Student: Which surface of the target does this antibody Fv cover?

Tutor: It lies across strands, flanking helices and nearby loops of a DUF2493 domain-containing protein, where hydrophobic side chains mix with lysines. All structures here are computed, and every verdict on binding comes from a predicted interface score, not a measurement.

Student: The target sequence is: MKVIIAGGRDFQDYDTLKLKCNFTLSKSIDVEVVSGTCKGVDLLGERYAKEKDYPVKQFPADWSKGKSAGPIRNKQMAEYADGLIAFWDGKSKGTKNMIDLALSKGLKVQVYNY

The starting Fv, numbered sequentially along each chain, is: VH: QVQLVQSGAEVKKPGASVKVSCKASGYTITNFFMHWVRQAPGQGLEWMGRIFPLFDYTKYAPRLQDRVTMTRDTSTSTVYMELSSLRSEDTAVYYCARMGLHYEDYWGQGTTVTVSS VL: DVVMTQSPLSLPVTLGQPASISCKSSQSLLLGGNPNDLNWFQQRPGQSPRRLIYWGSKRASGVPDRFSGSGSGTDFTLKISRVEAEDVGVYYCMQDYKGGETFGQGTRLEIK

In silico complex, binder last:
Amino acid sequence: MKVIIAGGRDFQDYDTLKLKCNFTLSKSIDVEVVSGTCKGVDLLGERYAKEKDYPVKQFPADWSKGKSAGPIRNKQMAEYADGLIAFWDGKSKGTKNMIDLALSKGLKVQVYNY
Amino acid sequence: QVQLVQSGAEVKKPGASVKVSCKASGYTITNFFMHWVRQAPGQGLEWMGRIFPLFDYTKYAPRLQDRVTMTRDTSTSTVYMELSSLRSEDTAVYYCARMGLHYEDYWGQGTTVTVSS
Amino acid sequence: DVVMTQSPLSLPVTLGQPASISCKSSQSLLLGGNPNDLNWFQQRPGQSPRRLIYWGSKRASGVPDRFSGSGSGTDFTLKISRVEAEDVGVYYCMQDYKGGETFGQGTRLEIK
Repeated sequence: MKVIIAGGRDFQDYDTLKLKCNFTLSKSIDVEVVSGTCKGVDLLGERYAKEKDYPVKQFPADWSKGKSAGPIRNKQMAEYADGLIAFWDGKSKGTKNMIDLALSKGLKVQVYNY
Repeated sequence: QVQLVQSGAEVKKPGASVKVSCKASGYTITNFFMHWVRQAPGQGLEWMGRIFPLFDYTKYAPRLQDRVTMTRDTSTSTVYMELSSLRSEDTAVYYCARMGLHYEDYWGQGTTVTVSS
Repeated sequence: DVVMTQSPLSLPVTLGQPASISCKSSQSLLLGGNPNDLNWFQQRPGQSPRRLIYWGSKRASGVPDRFSGSGSGTDFTLKISRVEAEDVGVYYCMQDYKGGETFGQGTRLEIK
């Protein structure tokens, strides 16, 4: 299962992320973590993958494309992955964009509000 | 202990609407999809749709999309399913269910809706 | 959308004997990274449905090991190795692959 772990850039609570990802992925097989490489949840998701010995697929944004770089990268992730675990403060527009794209592509979605 | 408690049985006439409630306890409803599934007497299960209570996301079965509306009230931890323009074929037991990536499902007790002239 | 077709629709079985239920989808349910997005549910008389199998072959919590799921892509099978009296009910396959969820018509399992 290819799973995006995404969320707020201000999220730093690795213990909570680990607990929620362990719970959410406990019944998944062949896990690969998909990362947008941003600060916060993206990097904590990569740390989680490393500790679980899960492979990581990175999708960095090409910021030379301006304001659309994040959304373009999020669309690429949604096209590649099977699921999303999001940590969302209820306000971040970037995280909302990732959630909306995942839902529109029919990915399996889990959102944890913080 | 997750619980889903549904509103009581209803008897309706053709052309009316029905609104069934599903009150959740033991978890944060904004973190999980809620599904609605119905079952006519002697018939199979029919998925009606799902709602994500954190924001205004719904997806309905194509056969029902013109007549079904799902809403939520996060302050009371309650989701609602409303079915309009009722027909006798809508006589069924209506279930709410929390289903998702955890594969630890929770079902309401069911709500019997009877549509008769 | 995805159509799920079960056979047989009625399955009388002798207690202690095996049972097998088939489910076909109108399109492949295979996800990237290997698992199939196919589920099996049991509904005992007068009860809410209960998930037995997810990912085509994984048993849900508390499901006895006499239940097994197999298949891939479009063709799936639920097997009960030794039918017990408590297994009476209706069995549904369900897809939740990209879009809307759909159930098969159900297979009524009864003891002869």

With that as the baseline, what do VH p.Tyr57Thr, VL p.Gly33Tyr and VL p.Tyr54Ile do together?

Tutor: The mutant scores far below the baseline. Originally, VH Tyr57 rests on target Leu103, VL Tyr54 lies against target Lys27, and VL Gly33 skims the surface. The mutant cannot be placed reliably, so I cannot separate the loss of those rings from the added bulk in CDR-L1.

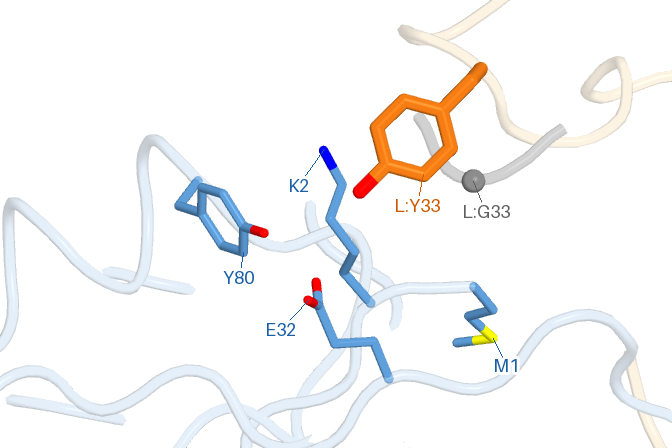
VL p.Gly33Tyr is overlaid on the earlier pose, old side chain gray and new orange, with target Met1, Lys2, Glu32 and Tyr80 in blue. Throughout, dashed lines are the polar contacts of just the one model drawn; the text goes by what most predictions agree on, which may be fewer bonds.

Student: What about VH p.Leu101Gln and p.Tyr103Thr with VL p.Tyr54Trp?

Tutor: That is also far inferior by the score. VH Leu101 in CDR-H3 touches target Met1, Thr24 and Lys108, while both tyrosines meet target Lys27. No dependable pose emerges. Polar glutamine may suit its spot poorly, but any of the edits could be responsible.

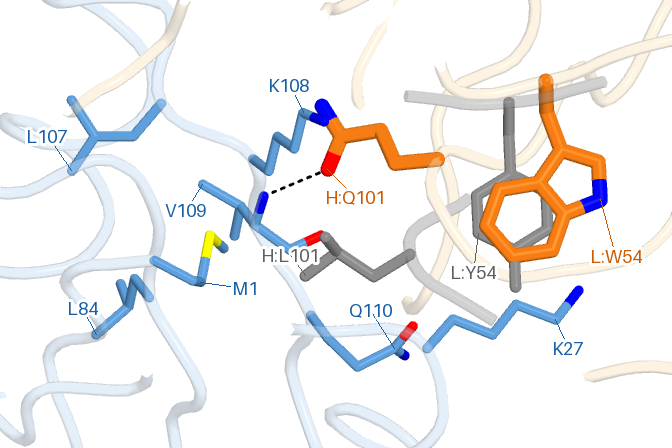
VH p.Leu101Gln and VL p.Tyr54Trp appear with target residues including Met1, Lys27 and Lys108.

Student: And VL p.Leu31Phe alone?

Tutor: It scores above the baseline and replaces it. This CDR-L1 residue shifts from target Asp82 to Lys108, whose long aliphatic stem plausibly suits a ring. Elsewhere, VL Trp55 gains packing against target Lys27 and Ser28, although VH Leu101 loses target Met1 and Thr24.

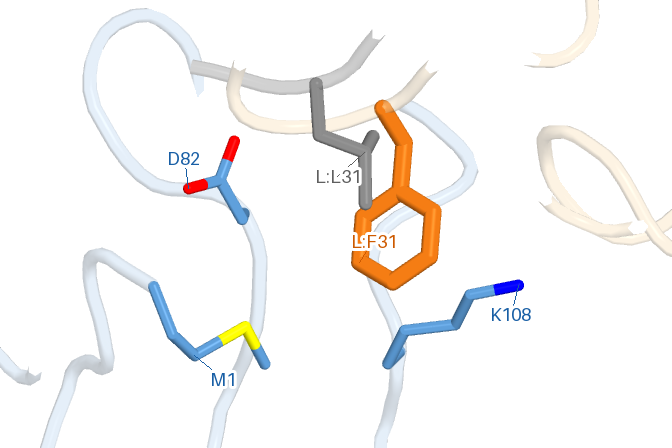
VL p.Leu31Phe is shown with target Met1, Asp82 and Lys108.

Student: How does VH p.Phe52Leu with VL p.Lys98Glu fare?

Tutor: It falls far below the baseline. VH Phe52 in CDR-H2 covers target Val111, and VL Lys98 in CDR-L3 touches target Gly106. The mutant's placement is uncertain, and the smaller hydrophobe, the charge reversal or both might be to blame.

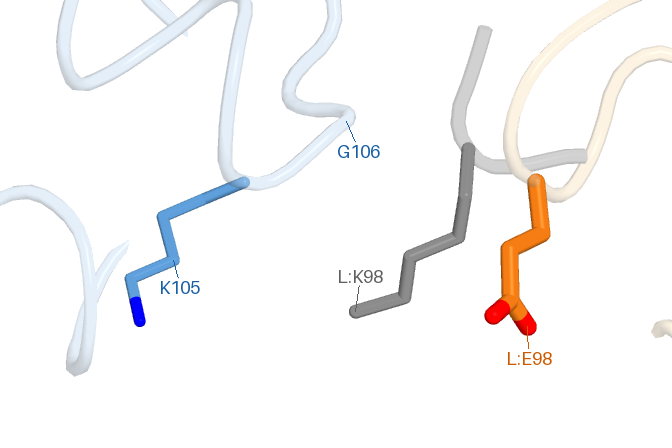
VL p.Lys98Glu is laid onto the earlier pose beside target Lys105 and Gly106.

Student: What does VH p.Leu54Ile do?

Tutor: By the score, it is inferior. Leucine in this CDR-H2 position reaches target Trp88 and Asn113, whereas isoleucine keeps only Trp88. VH Phe55 also loses target Leu103, though VH Tyr57 gains hydrogen bonds to target Lys96 and Asp100. Branching nearer the backbone may shift the loop.

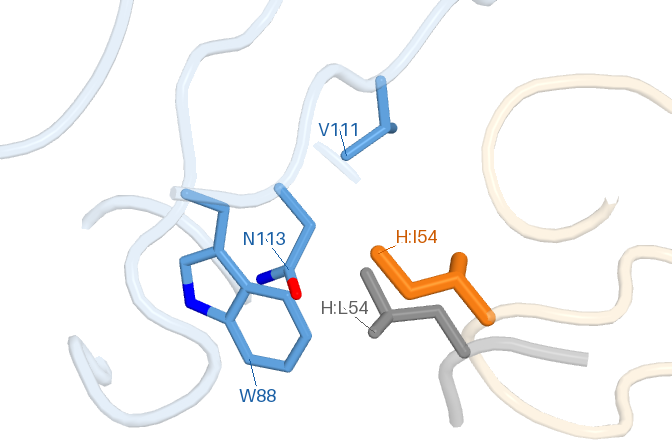
VH p.Leu54Ile is drawn with target Trp88, Val111 and Asn113.

Student: And VL p.Gly32Lys?

Tutor: This mutant scores far below the baseline. The CDR-L1 glycine only grazes target Asp82. Lysine might seem a natural partner for that acid, yet no convincing complex is predicted, perhaps because the loop cannot accommodate it.

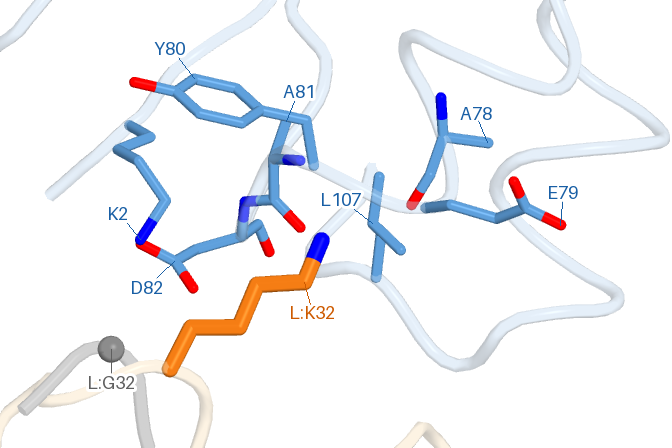
VL p.Gly32Lys is superimposed on the earlier pose near target Lys2, Glu79, Tyr80 and Asp82.

Student: How about VH p.Asn31Gln?

Tutor: It is inferior by the score. Both CDR-H1 residues touch target Tyr112 and hydrogen-bond through their backbone to target Gln110. Glutamine adds contact with target Val111 but loses the hydrogen bond to the backbone of target Asn113, possibly because its amide extends too far.

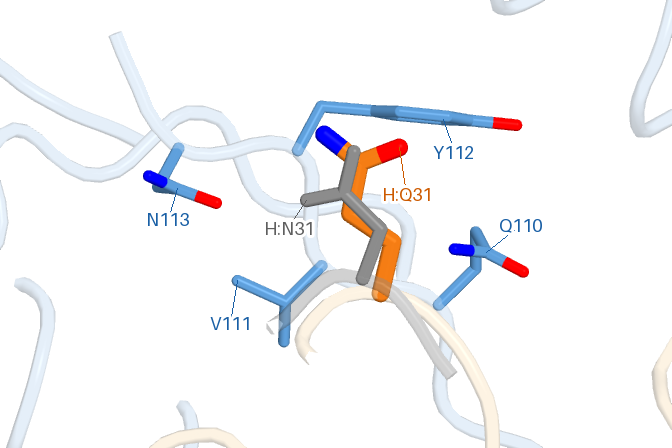
VH p.Asn31Gln appears beside target Gln110, Val111, Tyr112 and Asn113.

Student: What happens with VL p.Gly32Ser?

Tutor: The score drops far below the baseline's. Glycine's glancing contact with target Asp82 gives way to an unreliable pose. Since even small serine fares badly, I suspect this position needs glycine's backbone freedom or its lack of a side chain.

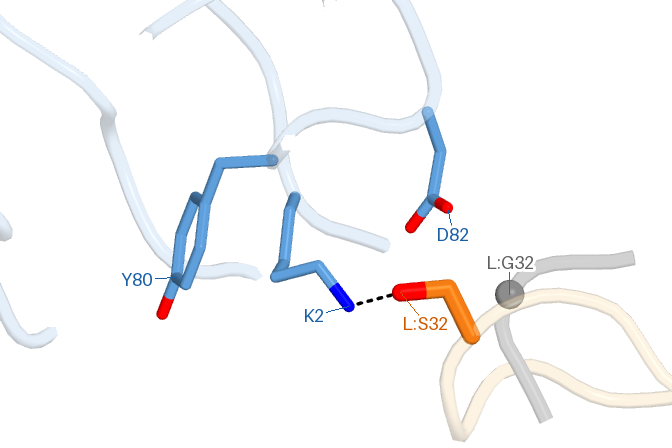
VL p.Gly32Ser is shown with target Lys2, Tyr80 and Asp82.

Student: And VH p.His102Phe with VL p.Asn34Gly?

Tutor: That pair is far inferior by the score. VH His102 leans on target Phe23 and makes a backbone hydrogen bond to target Lys27, while VL Asn34 hardly reaches target Met1 and Ile29. Without a trustworthy mutant pose, the contacts cannot explain the drop.

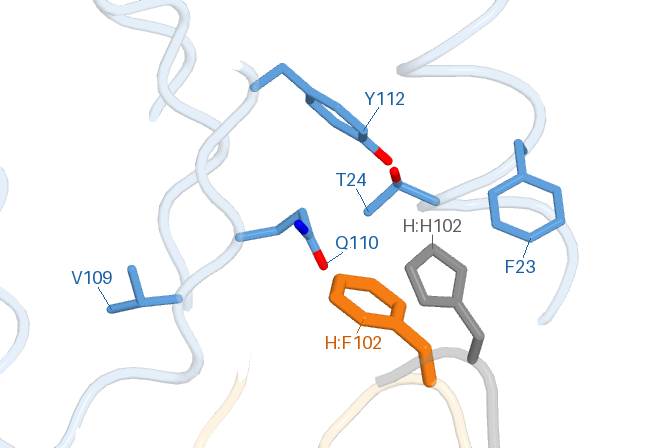
VH p.His102Phe is drawn with target Phe23, Thr24, Gln110 and Tyr112.

Student: What about p.Asn31Leu, p.Phe33Trp and p.Leu101Trp, all in VH?

Tutor: This mutant is superior by the score and becomes the baseline. Where VH Leu101 meets only target Lys108, tryptophan also spreads over target Met1, Val3, Thr24, Leu25, Gly83, Leu84, Ile85 and Gln110, apparently filling a largely hydrophobic hollow. VH Trp33 firms up a marginal contact with target Leu103 and hydrogen-bonds to the backbone of target Val109, which phenylalanine's ring cannot do. VH Leu31 keeps the backbone bond to target Gln110 but loses Tyr112 and Asn113. This comparison cannot divide the credit.

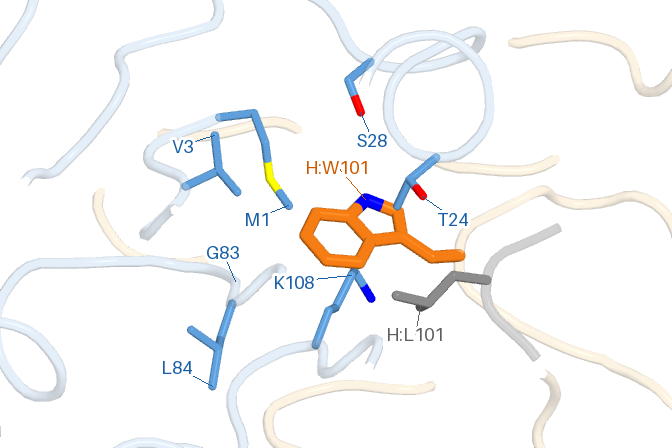
VH p.Leu101Trp sits among target Met1, Val3, Thr24, Gly83, Leu84 and Lys108.

Student: What does the reversal VH p.Trp101Leu give?

Tutor: It scores far below the new baseline. The broad tryptophan contact is removed, and the Fv has no well-defined placement. The large ring therefore seems essential alongside VH Leu31 and Trp33, although earlier baselines manage with leucine.

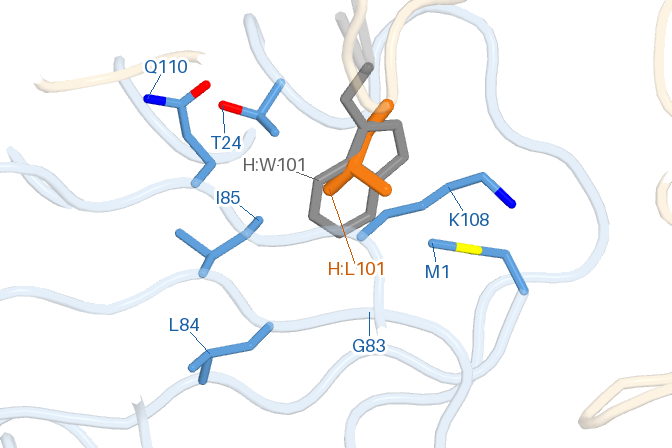
VH p.Trp101Leu appears with target Met1, Thr24, Ile85, Lys108 and Gln110.

Student: And VL p.Gly32Asp?

Tutor: By the score, it is far inferior. Glycine's backbone hydrogen bond to target Lys2 becomes a salt bridge, while VL Asp96 loses its salt bridge with target Lys108. Basic, neutral and acidic replacements all fare badly, which suggests that loop geometry matters more than charge.

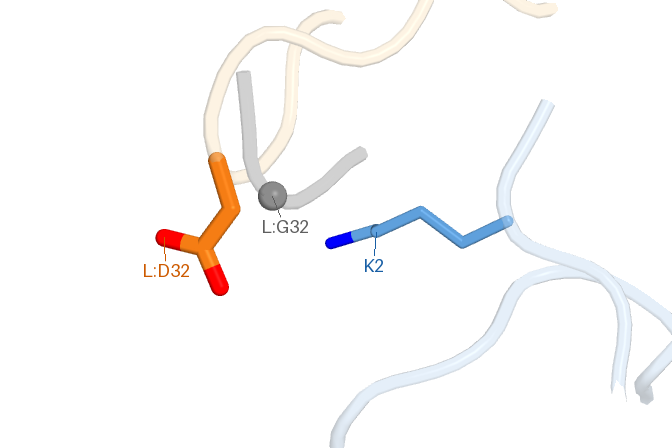
VL p.Gly32Asp is shown by target Lys2, with the old binder laid onto the new pose.

Student: How does VH p.Phe55Ile compare?

Tutor: It scores far above the baseline and is carried forward. The CDR-H2 phenylalanine touches target Trp88, Ile99, Leu103 and Val111. Isoleucine retains only Trp88, while VH Trp101 gains target Val109. A smaller hydrophobe may let the interface settle, but the contacts alone do not explain so large a gain.

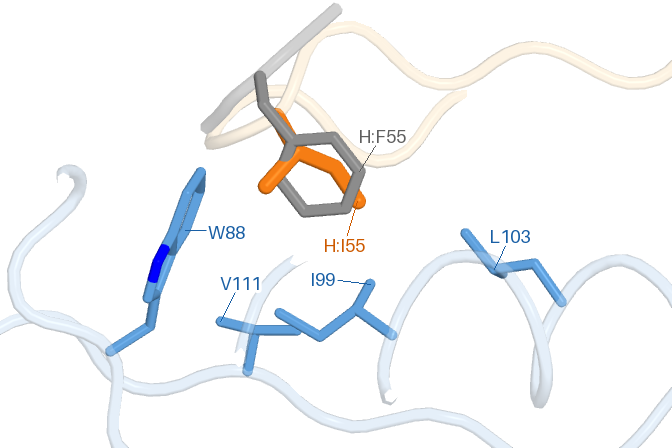
VH p.Phe55Ile is drawn with target Trp88, Ile99, Leu103 and Val111.

Student: What about VH p.Trp101Ile with VL p.Gly32Tyr?

Tutor: The mutant is far inferior by the score. It gives up both the ring in the hollow and the glycine brushing target Lys2, and yields no credible pose. Earlier single edits at these positions suggest that either change could be costly.

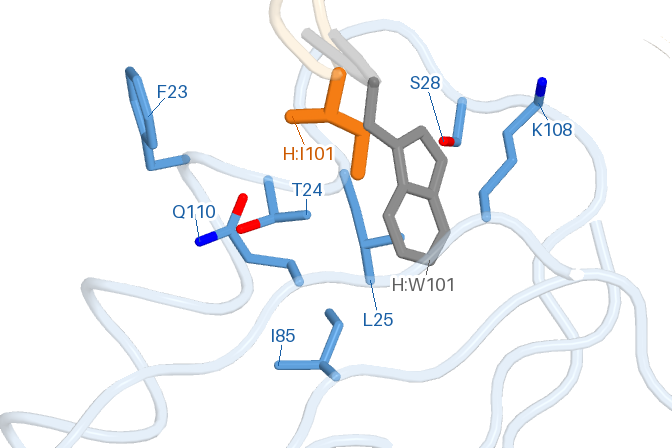
VH p.Trp101Ile is overlaid on the earlier pose among target Phe23, Thr24, Leu25, Ile85 and Lys108.

Student: And VH p.Leu31Asp with VL p.Trp55Tyr?

Tutor: Together they score above the baseline, and both are kept. VH Asp31 preserves leucine's contacts with target Gln110 and Tyr112 and adds a salt bridge to target Lys20. In CDR-L2, VL Trp55 lies against target Lys27, Ser28 and Ile29, whereas tyrosine makes only faint contact. VL Asp96 also loses its bridge to target Lys108. The new charge pair is a plausible cause of the gain, but neither edit is isolated.

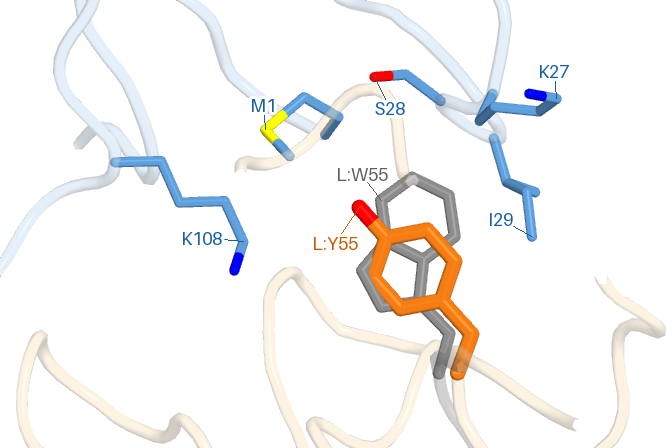
VL p.Trp55Tyr appears with target Met1, Lys27, Ser28, Ile29 and Lys108.

Student: What follows from VL p.Asp37His with VL p.Lys98Trp?

Tutor: A score far below the baseline's. VL Asp37 forms a salt bridge with target Lys108, which histidine scarcely reaches, and VL Trp98 loses lysine's contact with target Gly106. VL Asp96 regains its bridge to that lysine, but VH His102 loses its backbone bond to target Lys27. Removing the acid may matter, though the edits are confounded.

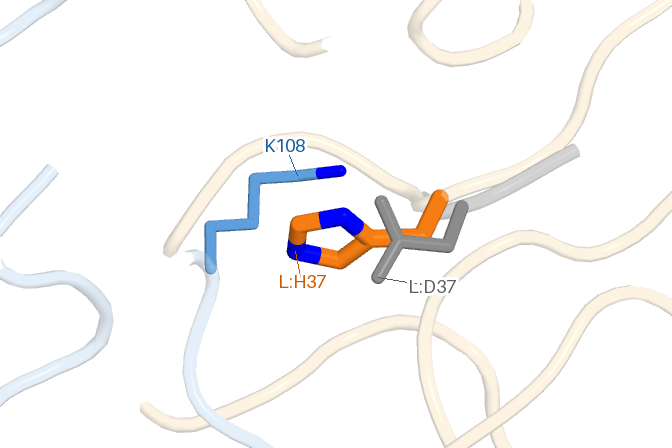
VL p.Asp37His is shown beside target Lys108.

Student: And p.Tyr54Asp, p.Tyr55Arg and p.Asp96Asn, all in VL?

Tutor: The mutant scores about level with the baseline, which stays. VL framework position 54 largely lets go of target Lys27, while VL Arg55 now lies against that lysine and hydrogen-bonds to its backbone. VL Asn96 turns a faint contact with target Lys108 into a backbone hydrogen bond. VH Trp101 loses target Gly83 and Ile85, so gains and losses may cancel.

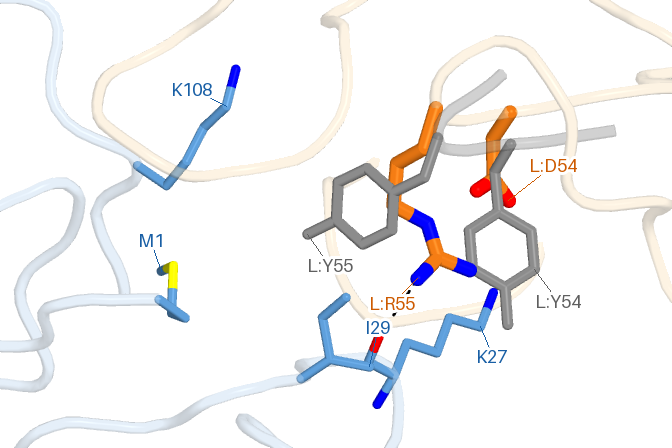
VL p.Tyr55Arg and p.Tyr54Asp are drawn with target Met1, Lys27, Ile29 and Lys108.

Student: Which design is best overall?

Tutor: The one carrying VH p.Asn31Asp, p.Phe33Trp, p.Phe55Ile and p.Leu101Trp, with VL p.Leu31Phe and p.Trp55Tyr. It scores far above the start, and its interface is confidently predicted.

Its sequence is: VH: QVQLVQSGAEVKKPGASVKVSCKASGYTITDFWMHWVRQAPGQGLEWMGRIFPLIDYTKYAPRLQDRVTMTRDTSTSTVYMELSSLRSEDTAVYYCARMGWHYEDYWGQGTTVTVSS VL: DVVMTQSPLSLPVTLGQPASISCKSSQSLLFGGNPNDLNWFQQRPGQSPRRLIYYGSKRASGVPDRFSGSGSGTDFTLKISRVEAEDVGVYYCMQDYKGGETFGQGTRLEIK

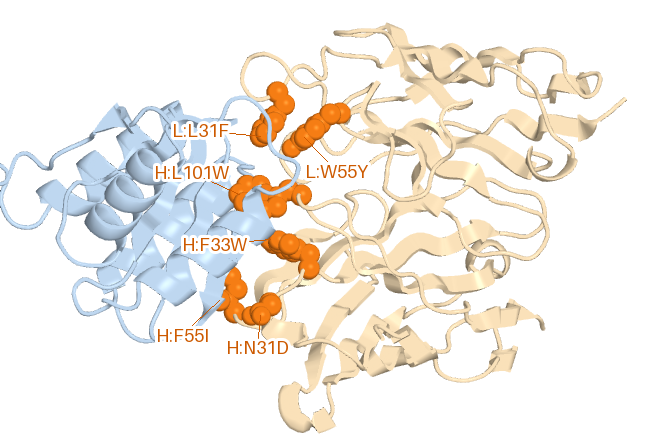
The whole final complex shows the target in pale blue and the binder in pale orange, with side chains that differ from the start as orange spheres.

Student: So what does this target want from a binder?

Tutor: The predictions favor tryptophan at VH 101, in the hollow around target Met1, Val3 and Ile85. In CDR-H2 they favor leucine at VH 54 and isoleucine at VH 55, the latter against target Trp88. The best design also has VH Trp33 on target Leu103 and the Val109 backbone, VH His102 on target Phe23, and acids at VH 31 and VL 37 facing target Lys20 and Lys108, though evidence for these comes from combined edits. In CDR-L1, the predictions favor phenylalanine at VL 31 and glycine at VL 32. They argue against shrinking VH Trp101, restoring phenylalanine at VH 55, or replacing VL Gly32, even to gain a salt bridge.